The starting design is a helical minibinder of 68 residues, set against the urease accessory protein UreE from Ruminiclostridium. All structures here are computed, and every verdict on binding comes from rating those modelled interfaces, not from measurement.

Target sequence: MLIDSIICSKPEKIDLTGFDMDYVEVEWYEVSKKILHKTSKKGREVGIKLNIDRALRHGDILHLEGNSAVIVEIPECECIALEPQTLAAMGKACYEIGNRHSPLFYQEERLLMPYDPPLLEALKKCGFVAYKCSARLIRPLGGGTGGHSHGHEHTHETVSKHQHHIHEQGQSYELSNSTR

Starting binder sequence: SRRRRSRRARFASLVYAFKQALSEARSSGSSEAERERLAEELLRQLAENGLYDEELADFFREEARSPQ

Structure prediction before any mutation:
């Protein structure tokens, strides 16, 4: 199937109880790509070519037909986590992580980064209590994650693409998805 | 709370962006005055958002003065 738009209702307000749910896995580093070719978990071929000005989000509804839904799922991945207890600790941690050009996420009072063993060791040497965990990377601090680095092929040569601004365009949707 | 988490996310975003701007300035051969201006801009934005802290301000100013 071909998807050229997201069903742009607020996903958190759509009751999908009883729906036949199918998922398309989209990696955290793919959410800003303009064209994606995926196979859903139930084996459907899904082409995604969006004409919207935002990245895909975990939980985006791609298709609704009858009692069937196709939904974006950002899978869990290996991460580094920090839990700064004060604003001072938070500031120093964000400063140090920014110095190393890692993509940075903030979720459930944790700073999260894609897993990188040298980065984990560097943060520990700086005195941070950093640890490995599994999480979905869904709330980036830089507004987008795909434009700064390429997580899966990973080139590292893209360090020169560290130009970005913190932007909160998608924050209203993310606030609605925060339910703990 | 959701409001507290939003404040902390805003804080983290501002500091993260500051460090990236500082690193770029250093790579471009910036003067100390130019780097200090970056720190003062961060501090102004933190104050506007109710996130100013004097000890952190001292930390950010000292880091900006450093050539490395």
């Amino acid at each position: 199937m071909l998807i050229d738009s997201i069903i742009c209702s607020k996903p958190e307000k759509i009751d999908l109880t009883g729906f036949d749910m199918d998922y398309v896995e989209v990696e955290w580093y793919e959410v800003s790509k303009k064209i994606l070719h995926k196979t859903s978990k139930k084996g459907r071929e899904v082409g995604i070519k969006l004409n919207i000005d935002r990245a895909l989000r975990h939980g985006d509804i791609l298709h609704l037909e009858g009692n069937s839904a196709v939904i974006v799922e950002i899978p869990e991945c290996e991460c580094i986590a920090l839990e700064p207890q004060t604003l001072a600790a938070m500031g120093k941690a964000c400063y140090e992580i920014g110095n190393r050009h890692s993509p940075l996420f903030y979720q459930e009072e944790r700073l999260l980064m894609p897993y990188d063993p040298p980065l984990l060791e560097a943060l520990k040497k700086c005195g941070f209590v950093a640890y490995k965990c599994s999480a979905r990377l869904i709330r980036p601090l830089g507004g987008g994650t795909g434009g700064h680095s390429h997580g899966h092929e990973h080139t590292h040569e893209t360090v020169s693409k560290h130009q970005h601004h913190i932007h909160e365009q998608g924050q209203s949707y993310e606030l609605s998805n925060s339910t703990r | 709370s959701r409001r507290r988490r939003s404040r902390r996310a805003r804080f983290a975003s501002l500091v993260y962006a500051f460090k990236q701007a500082l690193s770029e300035a250093r790579s471009s051969g910036s003067s100390e005055a130019e780097r200090e201006r970056l720190a003062e801009e961060l501090l102004r934005q933190l104050a506007e958002n109710g996130l100013y802290d004097e000890e952190l301000a001292d930390f950010f100013r000292e880091e900006a003065r450093s050539p490395q």

The binder lays its first and third helices against a helical stretch of the target, running from about Leu87 to Asn99. On the first helix, binder Arg8 lies against target Met90 and hydrogen bonds to Tyr106 and the backbone of Pro84, while binder Ala9 also touches Tyr106. Binder Phe11 covers target Leu87, Met90 and Gly91, binder Ala12 meets Leu141, and binder Val15 sits over Gly91, Cys94 and Tyr95. Further along come binder Tyr16, near target Leu104, and binder Lys19, near target Asn99. Binder Phe18 and Leu22 both lean on target Tyr95.

From the third helix, binder Leu56 reaches target Leu87 and Ala88, binder Phe59 spans Lys92 and Tyr95, and binder Glu63 hydrogen bonds to Tyr95. Each candidate makes one change to the binder and is compared with the current lead, which at first is this starting design.

Q: What does S28Q, in the binder's first helix, do to predicted binding?

A: The change is predicted to be tolerated, with about the same result as the current lead. Neither serine nor the longer glutamine keeps up a contact with the target, so the new amide apparently has nothing to engage. The starting design remains the lead.

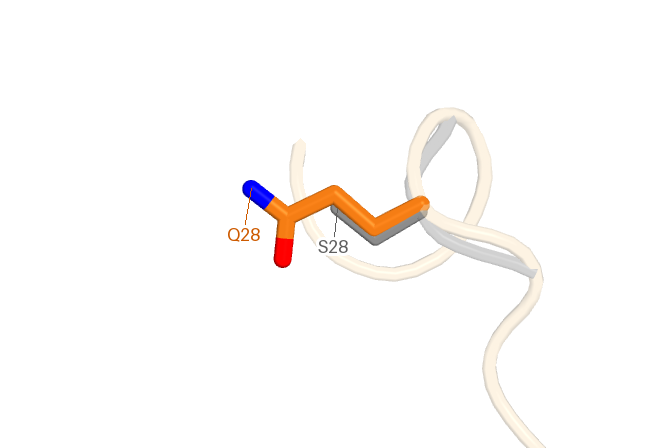
Close-up of S28Q with no target residue near enough to draw, in the close-up colours of gray for the old side chain, orange for the new and blue for target residues. Only one of the repeated predictions is pictured each time, with dashes for its possible hydrogen bonds; the text goes by what most predictions agree on, which may be fewer bonds.

Q: How does L56E, in the third helix, compare?

A: Predicted affinity decreases. Leu56 rests against target Leu87 and Ala88, whereas glutamate only grazes Ala88. The binder moves, and although its Ala12 picks up target Met90, its Arg8, Leu22 and Phe59 lose their packing with Tyr106, Tyr95 and Lys92, respectively. A carboxylate is probably a poor substitute for leucine on this nonpolar patch. Leu56 stays.

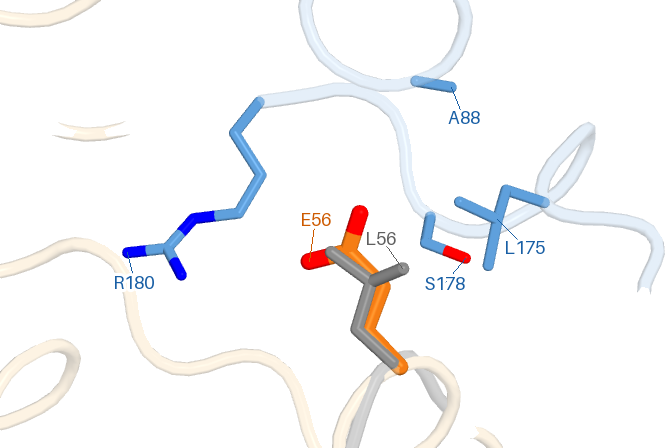
Close-up of L56E with target Ala88, Leu175, Ser178 and Arg180.

Q: What follows from R2G, near the binder's amino terminus?

A: Predicted affinity is essentially unchanged. Arg2 has no lasting contact with the target, and neither does glycine. Binder Ala12 trades target Leu141 for Met90, with no evident net effect. This arginine seems dispensable for the modelled interface, but removing it brings no advantage, so the current lead stands.

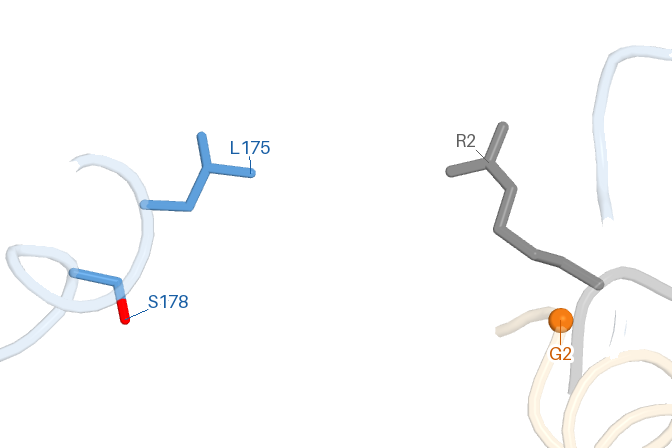
Close-up of R2G with target Leu175 and Ser178.

Q: How does the design respond to Y16L, in the first helix?

A: This candidate is predicted to bind better. Tyr16 lies against target Ile97, Gly98 and Leu104 and hydrogen bonds to the backbone of Ser102. Leucine gives up that bond and settles against Leu104 and Leu141. The binder also repositions, bringing its Glu55 against target Lys92.

A compact aliphatic side chain plausibly suits the two target leucines better than a long aromatic one, and the new seating may help as well. Losing a hydrogen bond need not be a net cost. Y16L is carried forward in the new lead.

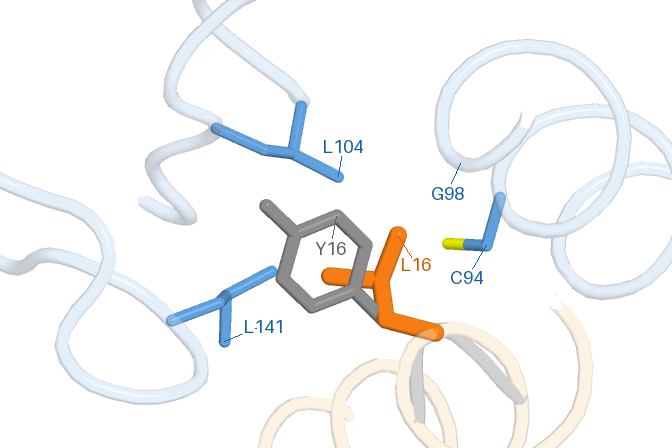
Close-up of Y16L with target Cys94, Gly98, Leu104 and Leu141.

Q: What is the effect of E55D, in the third helix?

A: The change is predicted to weaken binding. In the current lead, Glu55 lies along target Lys92 and forms a salt bridge with it. Aspartate has the same charge but is one methylene shorter, and it holds no stable contact with the target as the binder shifts. The likely lesson is that a charge helps only if it can reach its partner. Glu55 is retained.

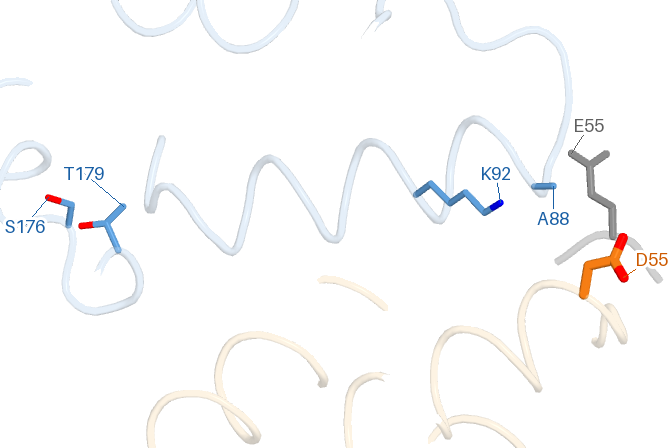
Close-up of E55D with target Ala88, Lys92, Ser176 and Thr179.

Q: How does K19Y, in the first helix, fare?

A: Predicted affinity decreases sharply. Lys19 runs past target Tyr95 and Gly98 to hydrogen bond with Asn99, but tyrosine keeps only the Tyr95 contact. In the altered pose, binder Val15, Phe18 and Leu22 all come away from Tyr95. Binder Arg8 gains a hydrogen bond to target Tyr106 and Ala12 gains contact with Met90, without making up the loss.

The bulky ring probably cannot follow the path of a slender, flexible chain, and so disturbs the cluster around target Tyr95. The current lead keeps Lys19.

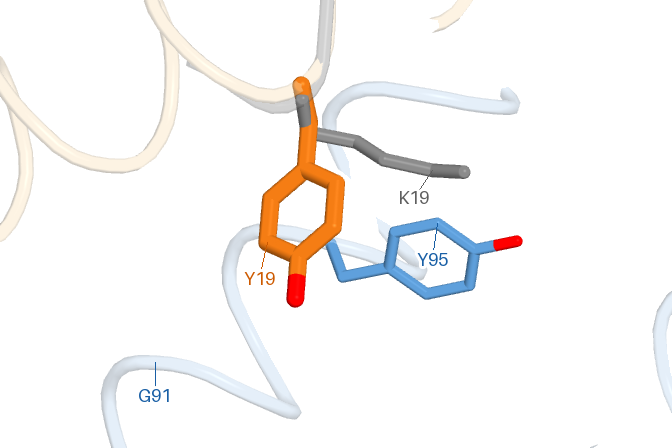
Close-up of K19Y with target Gly91 and Tyr95.

Q: What happens with E63S, in the third helix?

A: The candidate underperforms in silico. Glu63 both touches target Tyr95 and hydrogen bonds to it, while serine keeps the contact without the bond. The binder adjusts, and its Ser13 finds a hydrogen bond to the backbone of target Gly142, which evidently does not compensate. Serine may be too short to make a useful polar interaction from here. The change is set aside.

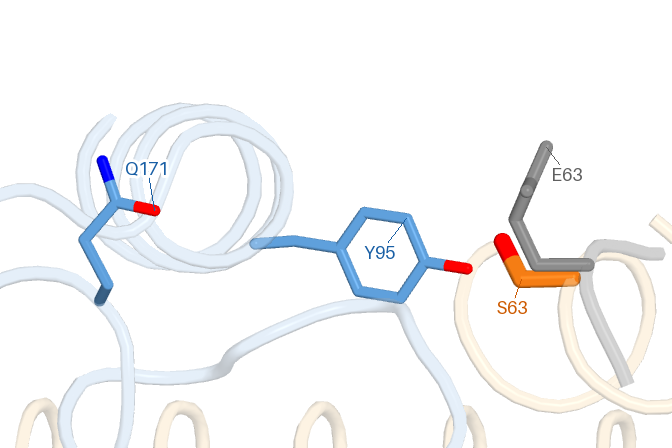
Close-up of E63S with target Tyr95 and Gln171.

Q: Where does F59Y, also in the third helix, leave the design?

A: It is predicted to bind worse. Like phenylalanine, tyrosine lies against target Lys92 and Tyr95, and its hydroxyl adds a hydrogen bond to Glu96. The contacts alone do not explain the decline. The binder does move, so one possibility is that accommodating the hydroxyl compromises the wider fit. Phe59 stays in the current lead.

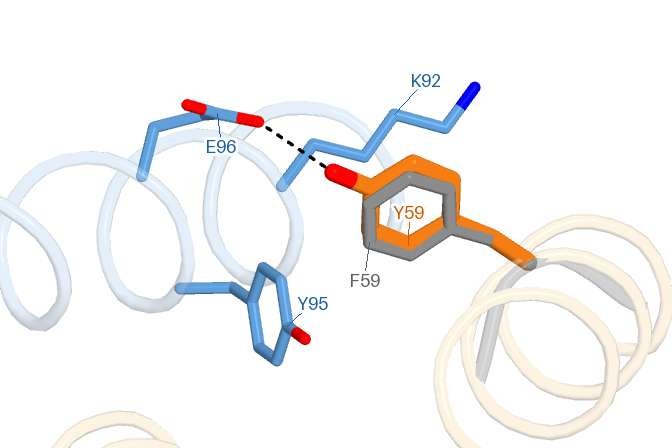
Close-up of F59Y with target Lys92, Tyr95 and Glu96.

Q: What about F59L at the same position?

A: This change is predicted to be severely damaging. Where phenylalanine spans target Lys92 and Tyr95, leucine hardly reaches Lys92 and loses Tyr95. The binder slips, and its Leu22 also parts from Tyr95. Hydrophobic character alone thus seems insufficient. Together with the tyrosine result, this suggests that the site favors a broad aromatic ring with no hydroxyl. Phe59 is kept.

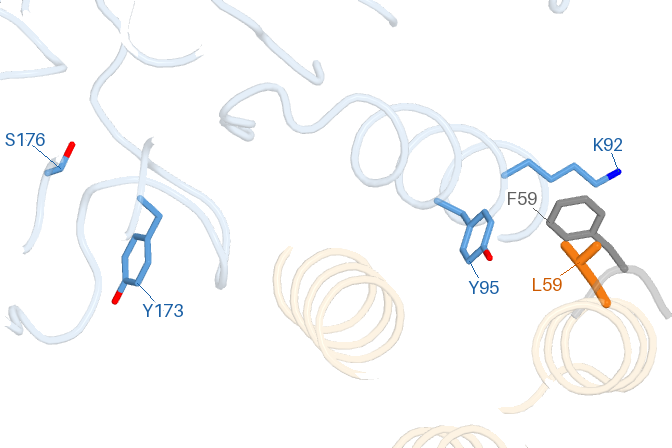
Close-up of F59L with target Lys92, Tyr95, Tyr173 and Ser176.

Q: What comes of E63K, which reverses a charge in the third helix?

A: Predicted affinity increases. Lysine gives up glutamate's hydrogen bond to target Tyr95, but it still lies against that residue and forms a salt bridge with target Glu96. With the accompanying movement, binder Glu55 also meets target Ala88.

Replacing a negative charge near Glu96 with a positive one probably accounts for the gain. Lysine offers both a hydrocarbon stem for the tyrosine and a charged tip for the glutamate, neither of which serine has. The current lead now carries Y16L/E63K.

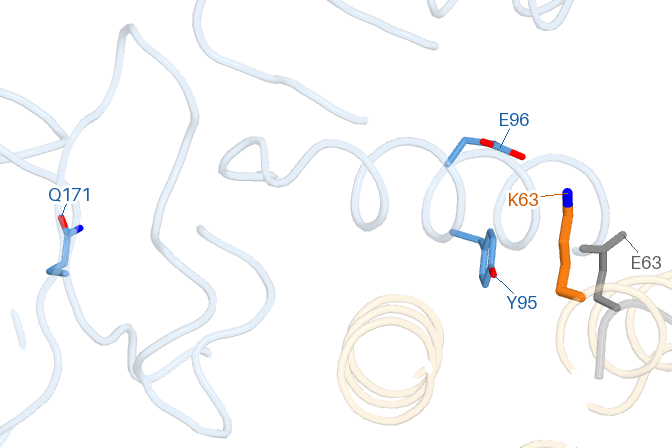
Close-up of E63K with target Tyr95, Glu96 and Gln171.

Q: How does K63N compare with that lead?

A: Asparagine is predicted to bind worse. It touches target Tyr95 and hydrogen bonds to it, as glutamate does, but the salt bridge to Glu96 is gone. As the binder resettles, its Glu55 leaves target Ala88 and its Ser13 bonds to the backbone of Gly142. Across the residues tried at position 63, pairing with Glu96 appears to be worth more than a hydrogen bond to Tyr95. Lys63 remains.

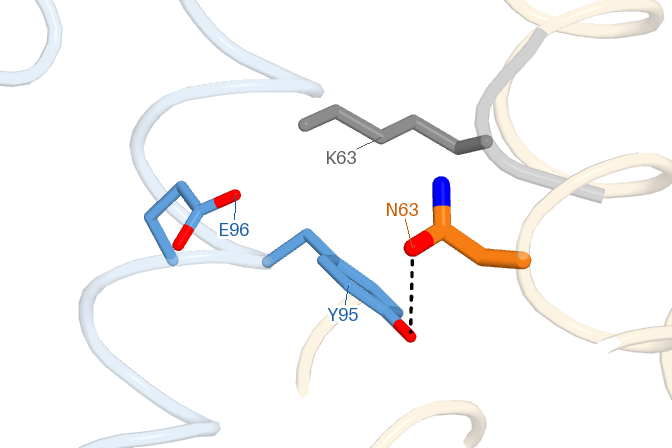
Close-up of K63N with target Tyr95 and Glu96.

Q: What does F11T do in the first helix?

A: It is predicted to weaken binding. Phe11 covers target Leu87, Met90 and Gly91, while threonine reaches only Leu87. Binder Leu56 loses its own contact with Leu87, and new hydrogen bonds from binder Arg8 to the backbone of target Pro84 and Gln85 do not offset the losses. Glycine has no side chain, so the surface at Gly91 probably needs a large binder residue to fill it. The current lead keeps Phe11.

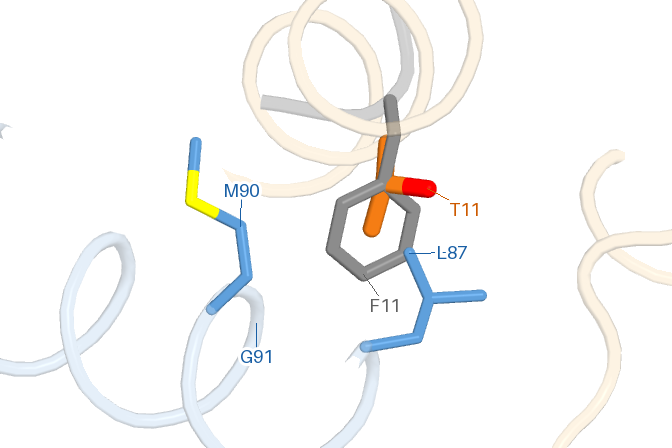
Close-up of F11T with target Leu87, Met90 and Gly91.

Q: How does K19Q fare in the first helix?

A: This candidate outperforms the current lead in silico. Glutamine meets the same target residues as lysine, namely Tyr95, Gly98 and Asn99, and it likewise hydrogen bonds to Asn99. The binder's placement changes, but the contacts offer no clear reason for the gain.

A neutral amide may cost less to shield from water than a charged amine, while staying slim enough to fit where tyrosine apparently does not. The change is carried forward, making the current lead Y16L/K19Q/E63K.

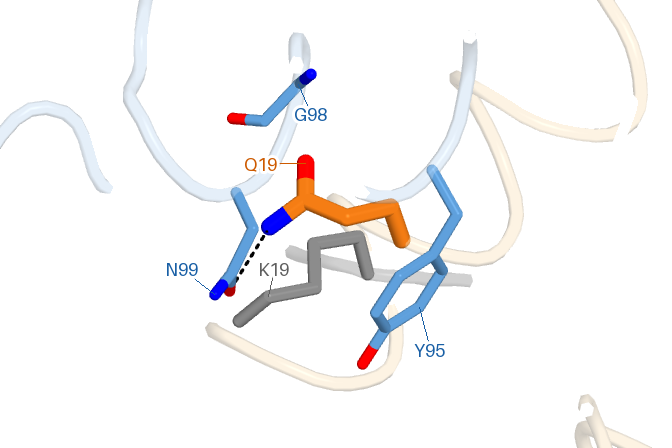
Close-up of K19Q with target Tyr95, Gly98 and Asn99.

Q: What results from R8M, early in the first helix?

A: The change is predicted to be tolerated, leaving the design about level. In the current lead, Arg8 rests against target Met90 and Tyr106. Methionine keeps Tyr106 and, with some movement of the binder, exchanges Met90 for Leu87. Both side chains are long and flexible, so contact along the chain may matter more here than charge. With no gain, Arg8 stays.

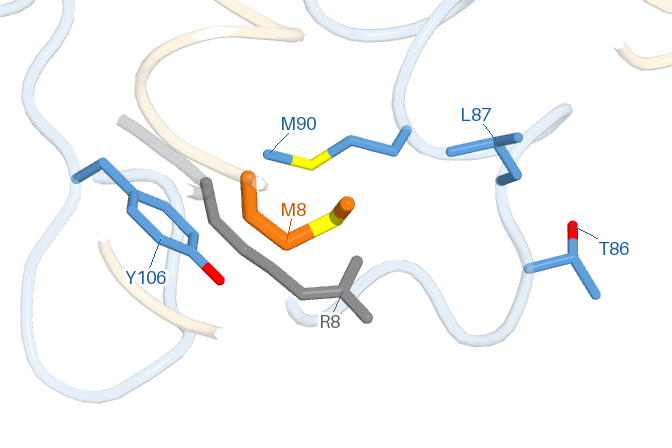
Close-up of R8M with target Thr86, Leu87, Met90 and Tyr106.

Q: And R4K, one helical turn earlier?

A: Predicted affinity holds about steady. Arg4 forms a salt bridge with target Glu109, whereas lysine makes no persistent contact and the binder shifts. That bridge lies at the edge of the interface, where water probably competes well for both charges, which could explain why losing it matters little. The current lead retains Arg4.

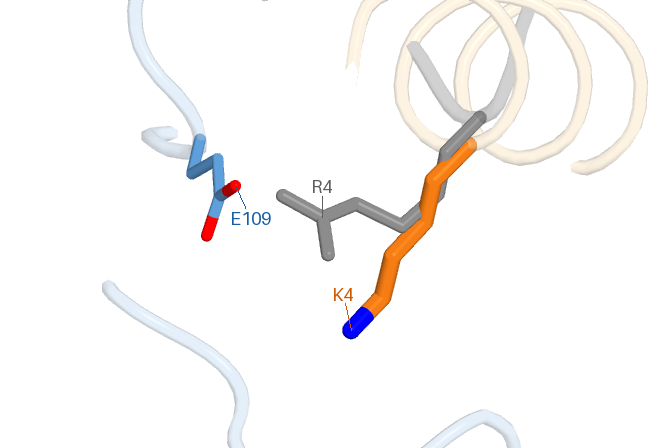
Close-up of R4K with target Glu109.

Q: What is the outcome of A21S, in the first helix?

A: The candidate performs about the same in silico. Neither alanine nor serine is in regular contact with the target. Although the modelled binder moves, the added hydroxyl seems to make no difference to the interface. Ala21 is kept.

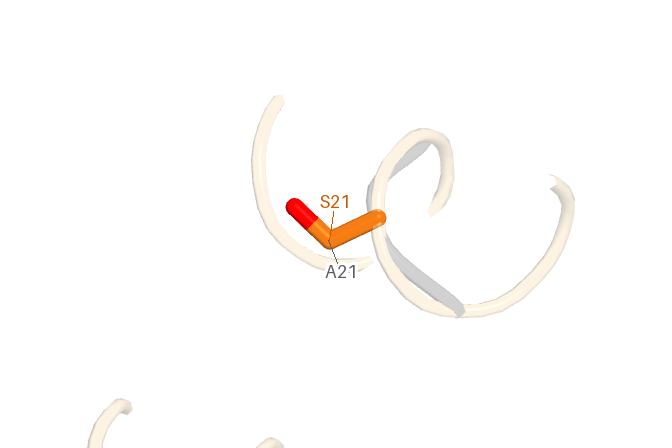
Close-up of A21S, with no target residue near enough to draw.

The best design overall is Y16L/K19Q/E63K. It is predicted to bind far better than the starting design, and its interface is modelled with confidence.

Final binder sequence: SRRRRSRRARFASLVLAFQQALSEARSSGSSEAERERLAEELLRQLAENGLYDEELADFFREKARSPQ

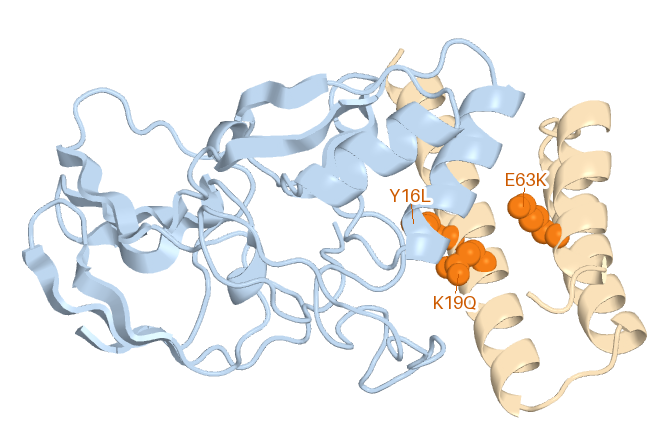
The whole final complex, with the target in pale blue, the binder in pale orange and the side chains changed by Y16L/K19Q/E63K as orange spheres.

For this target, the predictions favor a binder that covers the helix from Leu87 to Asn99 with nonpolar side chains and surrounds Tyr95. Phenylalanine at binder position 11 covers target Leu87, Met90 and Gly91, and leucine at 56 covers Leu87, Ala88 and Gly91. Phenylalanine at 59 spans target Lys92 and Tyr95, and leucine at 16 suits target Leu104 and Leu141. Binder Val15, Phe18 and Leu22 complete the nonpolar cluster at Tyr95, though no alternatives are tested there.

Around that core, the predictions favor polar side chains with the right reach and charge: glutamine at binder position 19 for target Asn99, glutamate at 55 for Lys92, and lysine at 63 for Glu96. Binder positions 2, 4, 8, 21 and 28 appear indifferent to the changes tried.

The modelled results argue against a small polar residue at binder position 11, a bulky ring at 19, a shortened acid at 55, a negative charge at 56, leucine or tyrosine at 59, and short neutral residues at 63. They also caution against chasing extra hydrogen bonds at the expense of close packing or a well-placed salt bridge.